Engineer: The target is a MerR family transcriptional regulator from Polaribacter, possibly a single domain of it: MEYNIIASPLANSTYLQNIDYLEMHWSEKEVINFITKVSDIIIILKLSPETFKKWEKDKTIHKVEVLKQITLYYQIATKDVELLLFFNNLQDPNKLNEFLQ

The starting binder is a nanobody, numbered sequentially along its chain: QVQLVESGGGLVQAGGSLRLSCAASGNILLAKSMGWYRQTPGSQRELVATINLLPGVNAGNTNYVDSVKGRFTISGDNAKNTVYLQMSSLKPEDTAVYYCNLEKLPLRRSSEYDYWGQGTQVTVSS

The two are predicted to dock like this:
């Protein structure tokens, strides 16, 4: 049975913010690369959400590098995977703790 | 290019339900959102509901106009590239042509942001 993938409001807003960031500071090719890699990761999460490593600060949260600049944080529930946040790795790492805790 | 095909409209008595479908064909990877608008003769199109799209996500963030909150639900089936509008507790004032819309990500090199379906009539009788 496949997991149902749910995006939190924060995951949705940070997804769009990172797309804007990539277009502004990198390229449209990098935007397409990001979206494609998100799609590939979601395919994995639907079937095998435990594949990616756990976050050190809260072992109930998993993380996966989408691009060098951007990491996806997510959580696994009974039949759902909740996308929590697409974190731009170049920003202040203390911001991550604020978003997730 | 993206094409949108609506279905599910028709005539229904007040208090009844309808489910509209909008199937998207083509590559929707760059879609930002899909949604439903409605229009009566002599008026501008009114937003009804939107759902934000992320690749492969089953439940994105939704938004509704106040007049339909609690009665209408937008949802998606990303395996079929389809969004639905479940309409319940229908009122005569919900009578309109309902249009499916797809908003593309506003990339700097793209000049085209929106696609529209042809519309489907919903008529709610007393």
């Amino acid at each position: 049975m496949e997991y149902n993938i749910i995006a939190s409001p924060l995951a949705n807003s940070t997804y769009l913010q990172n797309i804007d960031y990539l277009e502004m500071h990198w390229s449209e090719k990098e935007v397409i690369n990001f979206i494609t890699k998100v799609s590939d990761i979601i395919i994995i999460l639907k079937l095998s959400p435990e594949t990616f490593k756990k976050w050190e600060k809260d072992k109930t949260i998993h993380k996966v590098e989408v691009l060098k600049q951007i990491t996806l944080y997510y959580q696994i529930a009974t039949k759902d995977v909740e996308l929590l946040l697409f974190f731009n790795n170049l920003q202040d790492p203390n911001k991550l703790n604020e978003f997730l805790q | 290019q993206v094409q949108l095909v609506e279905s599910g409209g028709g005539l229904v008595q007040a208090g009844g339900s309808l489910r509209l479908s909008c199937a998207a064909s083509g590559n929707i990877l760059l879609a930002k959102s899909m949604g439903w608008y409605r229009q009566t003769p002599g008026s501008q199109r009114e937003l009804v509901a939107t759902i934000n799209l992320l690749p492969g996500v089953n439940a994105g963030n939704t938004n509704y106009v106040d007049s339909v909150k609690g009665r209408f639900t937008i949802s998606g089936d990303n395996a079929k590239n389809t969004v639905y509008l479940q309409m319940s507790s229908l009122k005569p004032e919900d009578t309109a042509v309902y249009y499916c819309n797809l908003e593309k990500l506003p990339l700097r090199r793209s000049s085209e942001y929106d696609y529209w379906g042809q519309g489907t009539q919903v008529t709610v009788s007393s």

Analyst: All structures and outcomes here are computed predictions, and none has been measured.

Engineer: What does p.Leu29Met do in the binder's CDR1?

Analyst: Predicted affinity is essentially unchanged. Methionine rests against target Ile35 just as leucine does, so either nonpolar side chain seems adequate. The starting design stays the parent.

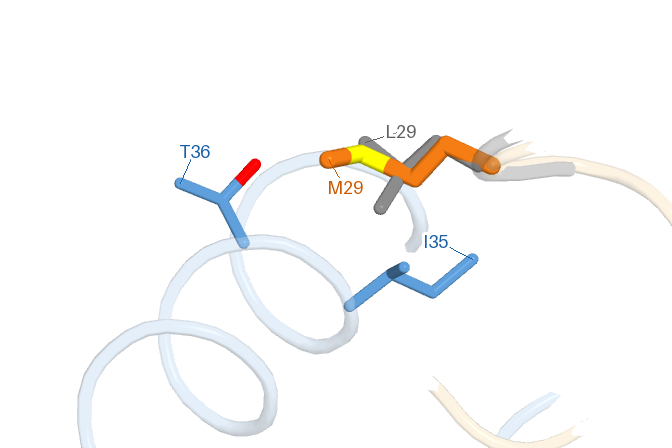
p.Leu29Met beside target Ile35 and Thr36, with the old side chain gray, the new one orange and target residues blue. Only one of the repeated predictions is pictured each time, with dashes for its possible hydrogen bonds; the text follows the consensus of the predictions, so the two can differ.

Engineer: And p.Gly56Lys, in CDR2?

Analyst: It is a large predicted loss. The glycine backbone hydrogen-bonds to target Lys46, whereas the variant cannot be placed reliably. The loop may need glycine's flexibility, or have no room for a long, charged side chain.

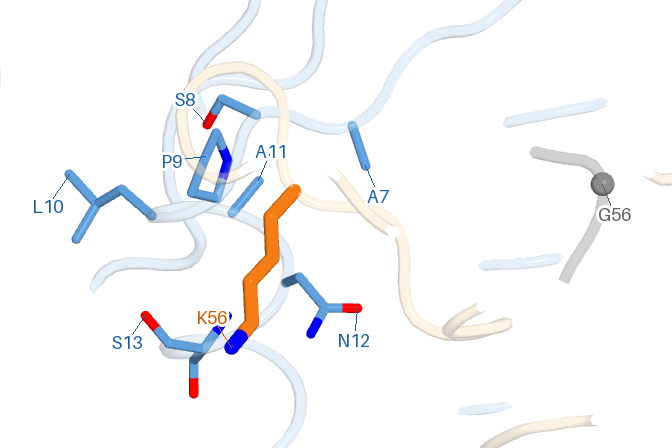
p.Gly56Lys laid onto the parent's pose, with target residues Ala7 to Ser13.

Engineer: What about p.Leu54Lys in the same loop?

Analyst: That variant underperforms badly in silico. Leucine sits against target Asn12, Tyr15 and Phe86, and with lysine no dependable binding pose emerges. Burying a charge among those aromatic rings is probably costly.

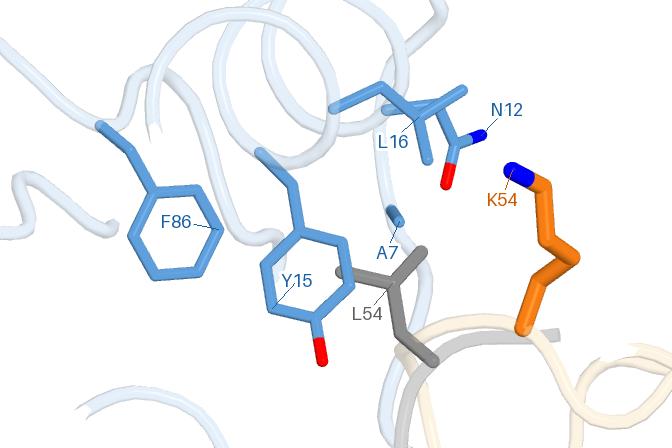
p.Leu54Lys with target Asn12, Tyr15 and Phe86.

Engineer: How does p.Leu29Met/p.Asn58Tyr fare?

Analyst: Predicted affinity is higher, and this becomes the parent. Met29 touches target Ser39 as well as Ile35. In CDR2, Asn58 contacts target Asn4 and hydrogen-bonds to the Ile5 backbone, yet Tyr58 finds no lasting partner. Meanwhile, binder Asn52 gains a hydrogen bond to target Asn12, and binder Val57 meets target Ile42. Since methionine alone is neutral, tyrosine may help by letting the loop resettle, though it is not tested alone.

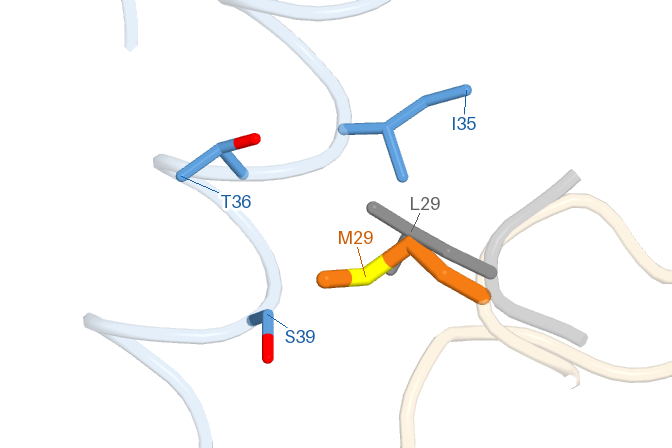
The p.Leu29Met substitution of this pair, with target Ile35, Thr36 and Ser39.

Engineer: What happens with p.Leu53Ile/p.Leu54His in CDR2?

Analyst: The predicted effect is strongly negative. Leu53 only grazes target Asn12 and Tyr15, and isoleucine holds no consistent contact. His54 hydrogen-bonds to target Tyr15 and reaches Ile35, but gives up leucine's contact with Phe86. The binder shifts, moving its Met29 from target Ile35 to Ile32. A polar ring may suit this site poorly, but either substitution could contribute.

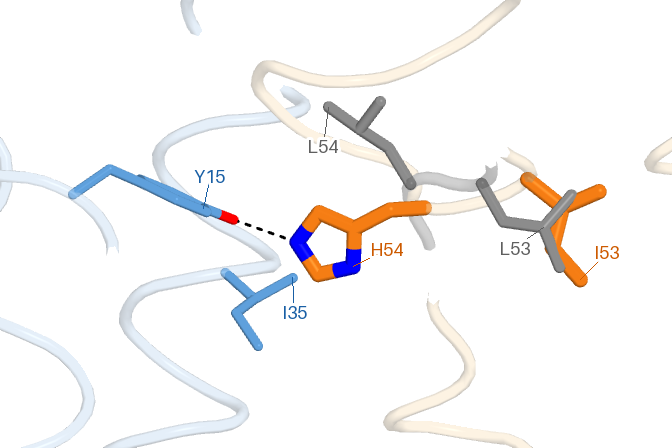
p.Leu53Ile/p.Leu54His with target Tyr15 and Ile35, the old binder laid onto the new pose.

Engineer: And the neighbouring p.Pro55Ala?

Analyst: It outperforms the parent in silico and takes its place. Proline lies against target Tyr15, Val38 and Ser39. Alanine keeps the Val38 and Ser39 contacts and forms a backbone hydrogen bond to Tyr15, although binder Asn61 leaves target Asn12. Removing the proline ring frees a backbone NH and loosens the loop, which plausibly improves the fit against this helix.

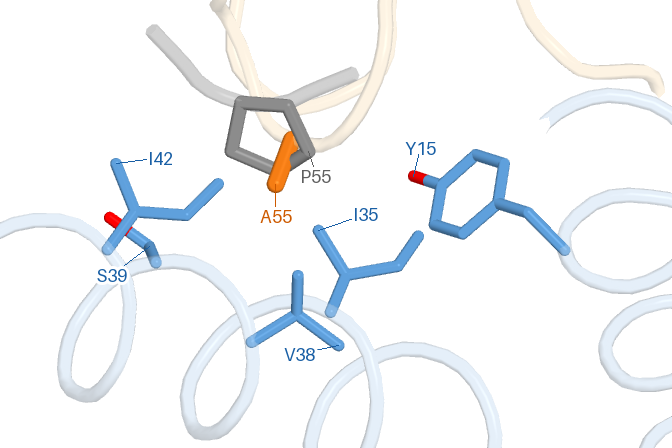
p.Pro55Ala with target Tyr15, Val38 and Ser39.

Engineer: What does p.Leu54Phe give?

Analyst: A predicted loss. Leucine touches target Tyr15, Leu83 and Phe86; phenylalanine keeps Tyr15 but exchanges the others for Ala7 and Asn12. The backbone bonds to the nearby target strand also rearrange. The broad ring probably fits this hydrophobic site less well than a branched chain.

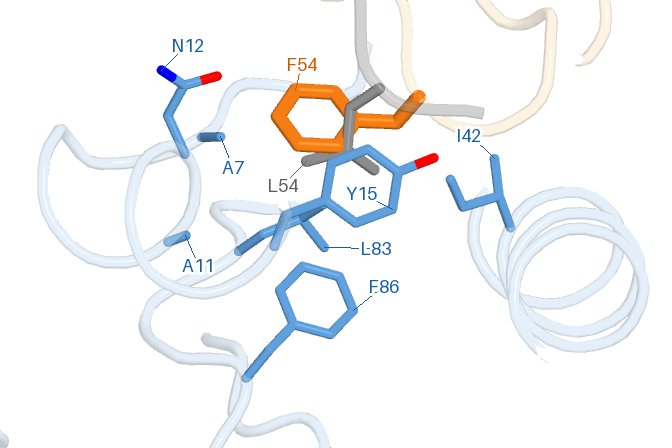
p.Leu54Phe with target Ala7, Asn12, Tyr15, Leu83 and Phe86.

Engineer: How about p.Ala59Ile, further along CDR2?

Analyst: It is predicted to stabilize the complex, and is carried forward. Alanine touches target Ile6 and pairs with the Ala7 backbone, while isoleucine leans on Ile5 instead. Binder Leu54 leaves target Phe86 for Val38 and Ile42, and binder Ala55 gains a backbone hydrogen bond to Ser39. Binder Lys32 and Leu107 lose their hold on target Leu16 and Glu28, respectively. Better nonpolar packing around CDR2 seems to outweigh those losses.

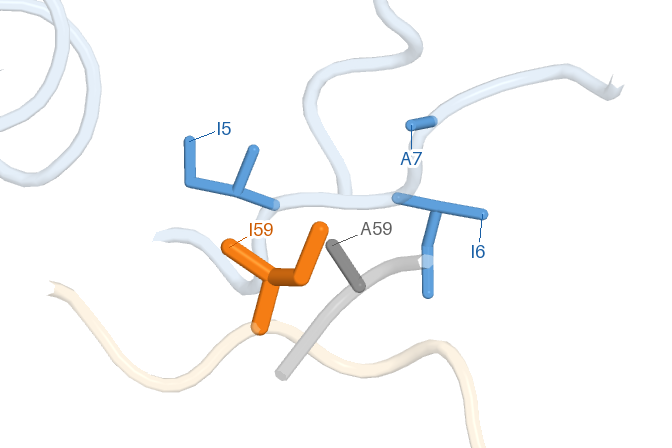
p.Ala59Ile along target Ile5, Ile6 and Ala7.

Engineer: And p.Leu54Ile on that parent?

Analyst: Predicted affinity holds about level, so leucine stays. Isoleucine retains target Tyr15 and trades Val38 and Ile42 for Asn12 and Phe86. Binder Ala55 and Gly60 lose backbone hydrogen bonds, while binder Asn61 gains one. The site appears to accept either branched aliphatic shape.

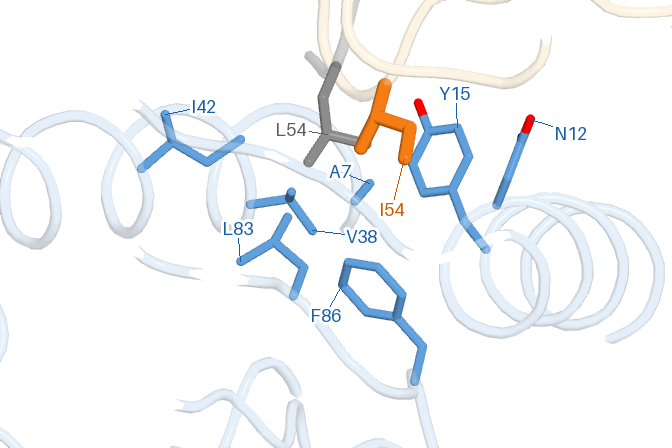
p.Leu54Ile with target Asn12, Tyr15, Val38, Ile42 and Phe86.

Engineer: In CDR3, what does p.Arg108Lys do?

Analyst: The predicted effect is neutral, and arginine is kept. Both residues form a salt bridge with target Asp20 and a backbone hydrogen bond to Glu23. Lysine lacks arginine's packing against Glu23, apparently at little cost.

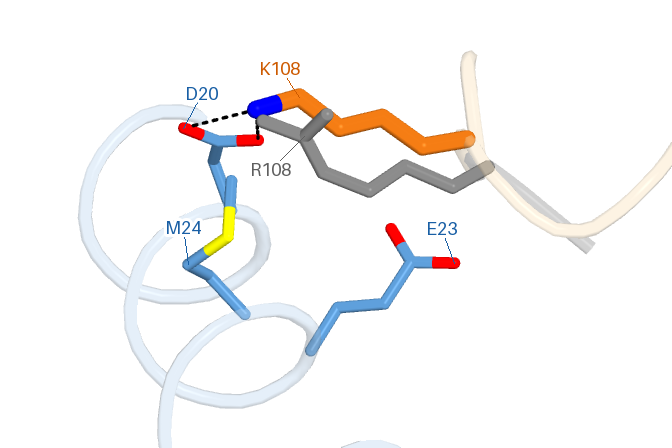
p.Arg108Lys with target Asp20, Glu23 and Met24.

Engineer: What about the reversion p.Met29Leu?

Analyst: It ties with the parent in silico, and methionine remains. Both side chains meet target Ile35. That supports the inference that Tyr58 drives the gain of the earlier pair.

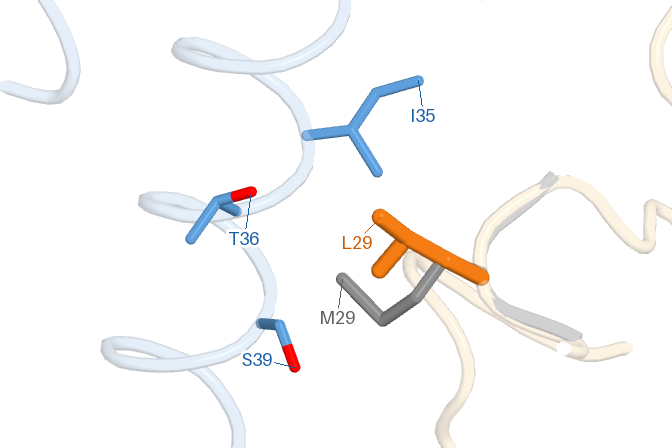
p.Met29Leu beside target Ile35, Thr36 and Ser39.

Engineer: How does p.Lys32Val/p.Arg109Asn compare?

Analyst: There is no clear predicted change, so the parent stands. In CDR1, Lys32 merely brushes target Leu16, and valine has no regular contact. In CDR3, Arg109's backbone hydrogen bond to target Glu23 gives way to faint contacts with Glu23 and Glu28. Binder Arg108 loses its bridge to target Asp20, perhaps offset by binder Val57 meeting Ser39 and the Tyr58 backbone bonding to Lys46.

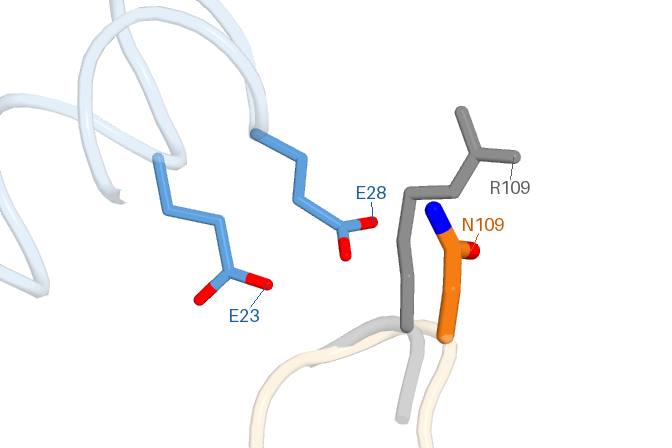
The p.Arg109Asn substitution of this pair, with target Glu23 and Glu28.

Engineer: And p.Leu54Gly/p.Arg109Leu?

Analyst: Predicted affinity is far lower. Leu54 nestles among target Tyr15, Val38 and Ile42, whereas glycine hardly reaches Ile42. Leu109 preserves the backbone hydrogen bond to target Glu23. The emptied hydrophobic site is the likelier cause, though neither substitution is isolated.

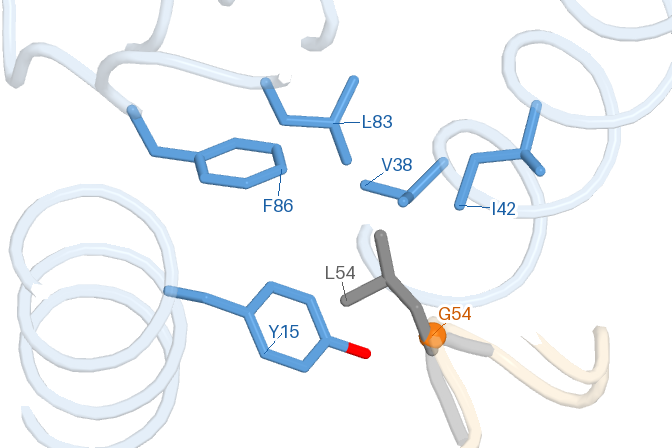
The p.Leu54Gly substitution of this pair, with target Tyr15, Val38 and Ile42.

Engineer: What does p.Leu107Trp do in CDR3?

Analyst: It is predicted to destabilize the complex. Tryptophan keeps leucine's contact with target Glu23 and adds Val31, but binder Arg108 loses the Asp20 salt bridge. The bulky ring may displace the loop. That bridge also disappears in a neutral variant, so it is not a full explanation.

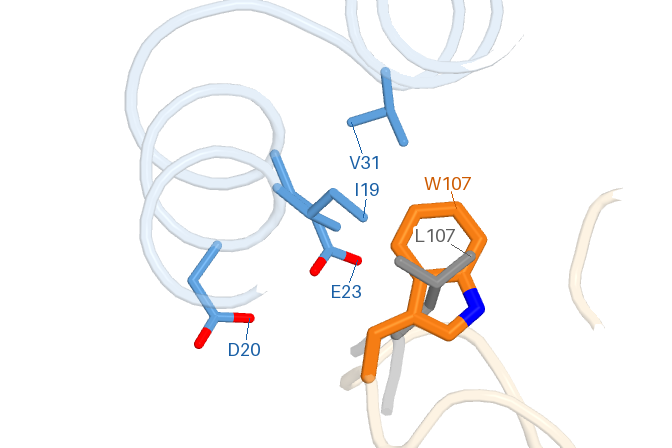
p.Leu107Trp with target Asp20, Glu23 and Val31.

Engineer: What about p.Ala55Pro/p.Leu107Arg?

Analyst: The pair brings a large predicted loss. Proline touches target Tyr15 in addition to Ile35, Val38 and Ser39, but lacks alanine's backbone hydrogen bond to Ser39. Binder Ile59 and Gly60 also let go of target Ile5. Arg107 swaps leucine's contact with target Glu23 for a salt bridge to Asp20. The earlier preference for alanine makes proline a suspect, but arginine may share the cost.

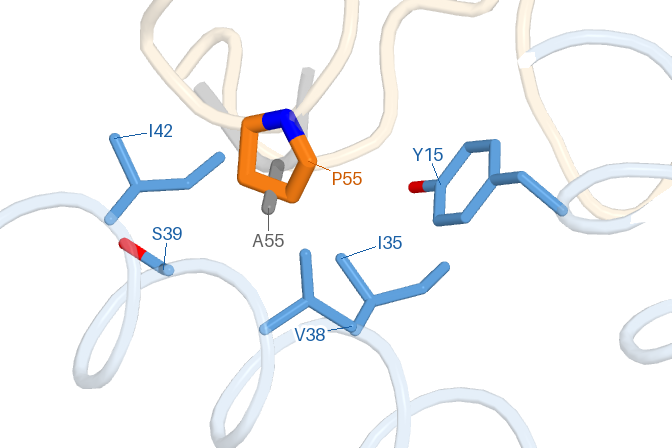
The p.Ala55Pro substitution of this pair, with target Tyr15, Ile35, Val38 and Ser39.

Engineer: And p.Pro106His in CDR3?

Analyst: It underperforms in silico. Proline skims target Leu16, and histidine only skims Glu23. Binder Leu107 gains target Glu28 and Val31, while binder Arg108 loses its bridge to Asp20. Proline may hold the loop in shape, although the contacts leave the cause uncertain.

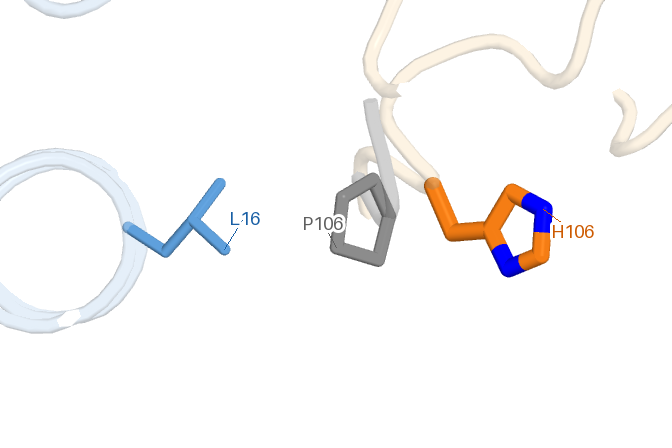
p.Pro106His near target Leu16.

Engineer: Which design comes out best overall?

Analyst: The one carrying p.Leu29Met/p.Pro55Ala/p.Asn58Tyr/p.Ala59Ile. It far outperforms the starting nanobody in silico, and its interface is modelled with confidence. Its sequence is: QVQLVESGGGLVQAGGSLRLSCAASGNIMLAKSMGWYRQTPGSQRELVATINLLAGVYIGNTNYVDSVKGRFTISGDNAKNTVYLQMSSLKPEDTAVYYCNLEKLPLRRSSEYDYWGQGTQVTVSS

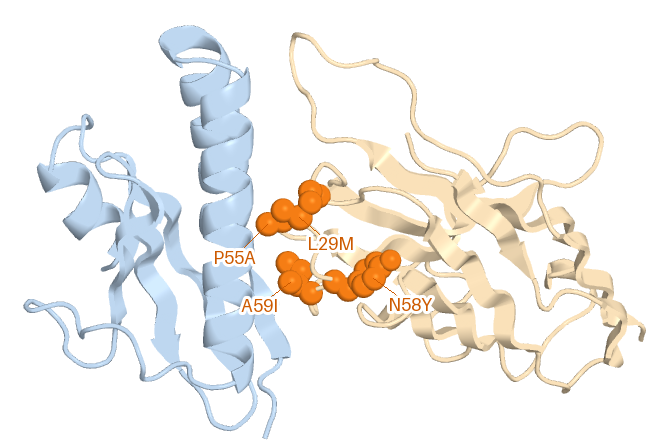
The final complex, with the target pale blue, the binder pale orange and side chains that differ from the start as orange spheres.

Engineer: What does this target want from a binder?

Analyst: The predictions favor a close, largely nonpolar fit through CDR2. Binder position 54 does best with leucine or isoleucine, leucine sitting among target Tyr15, Val38 and Ile42. Alanine at 55 lies against the helix bearing target Ile35 and Ser39 and offers it a backbone hydrogen bond. Glycine is preferred to lysine at 56, and tyrosine at 58 seems to help indirectly. Isoleucine at 59 meets target Ile5, with binder Gly60 and Asn61 hydrogen-bonding to that strand's backbone.

Elsewhere, the predictions accept leucine or methionine at binder position 29, against target Ile35. In CDR3 they favor keeping Pro106 and Leu107, with arginine or lysine at 108 facing target Asp20 and Glu23. They argue against lysine or phenylalanine at 54, proline at 55, histidine at 106 and tryptophan at 107. Histidine or glycine at 54 and arginine at 107 also look unfavorable, though each is seen only alongside another substitution.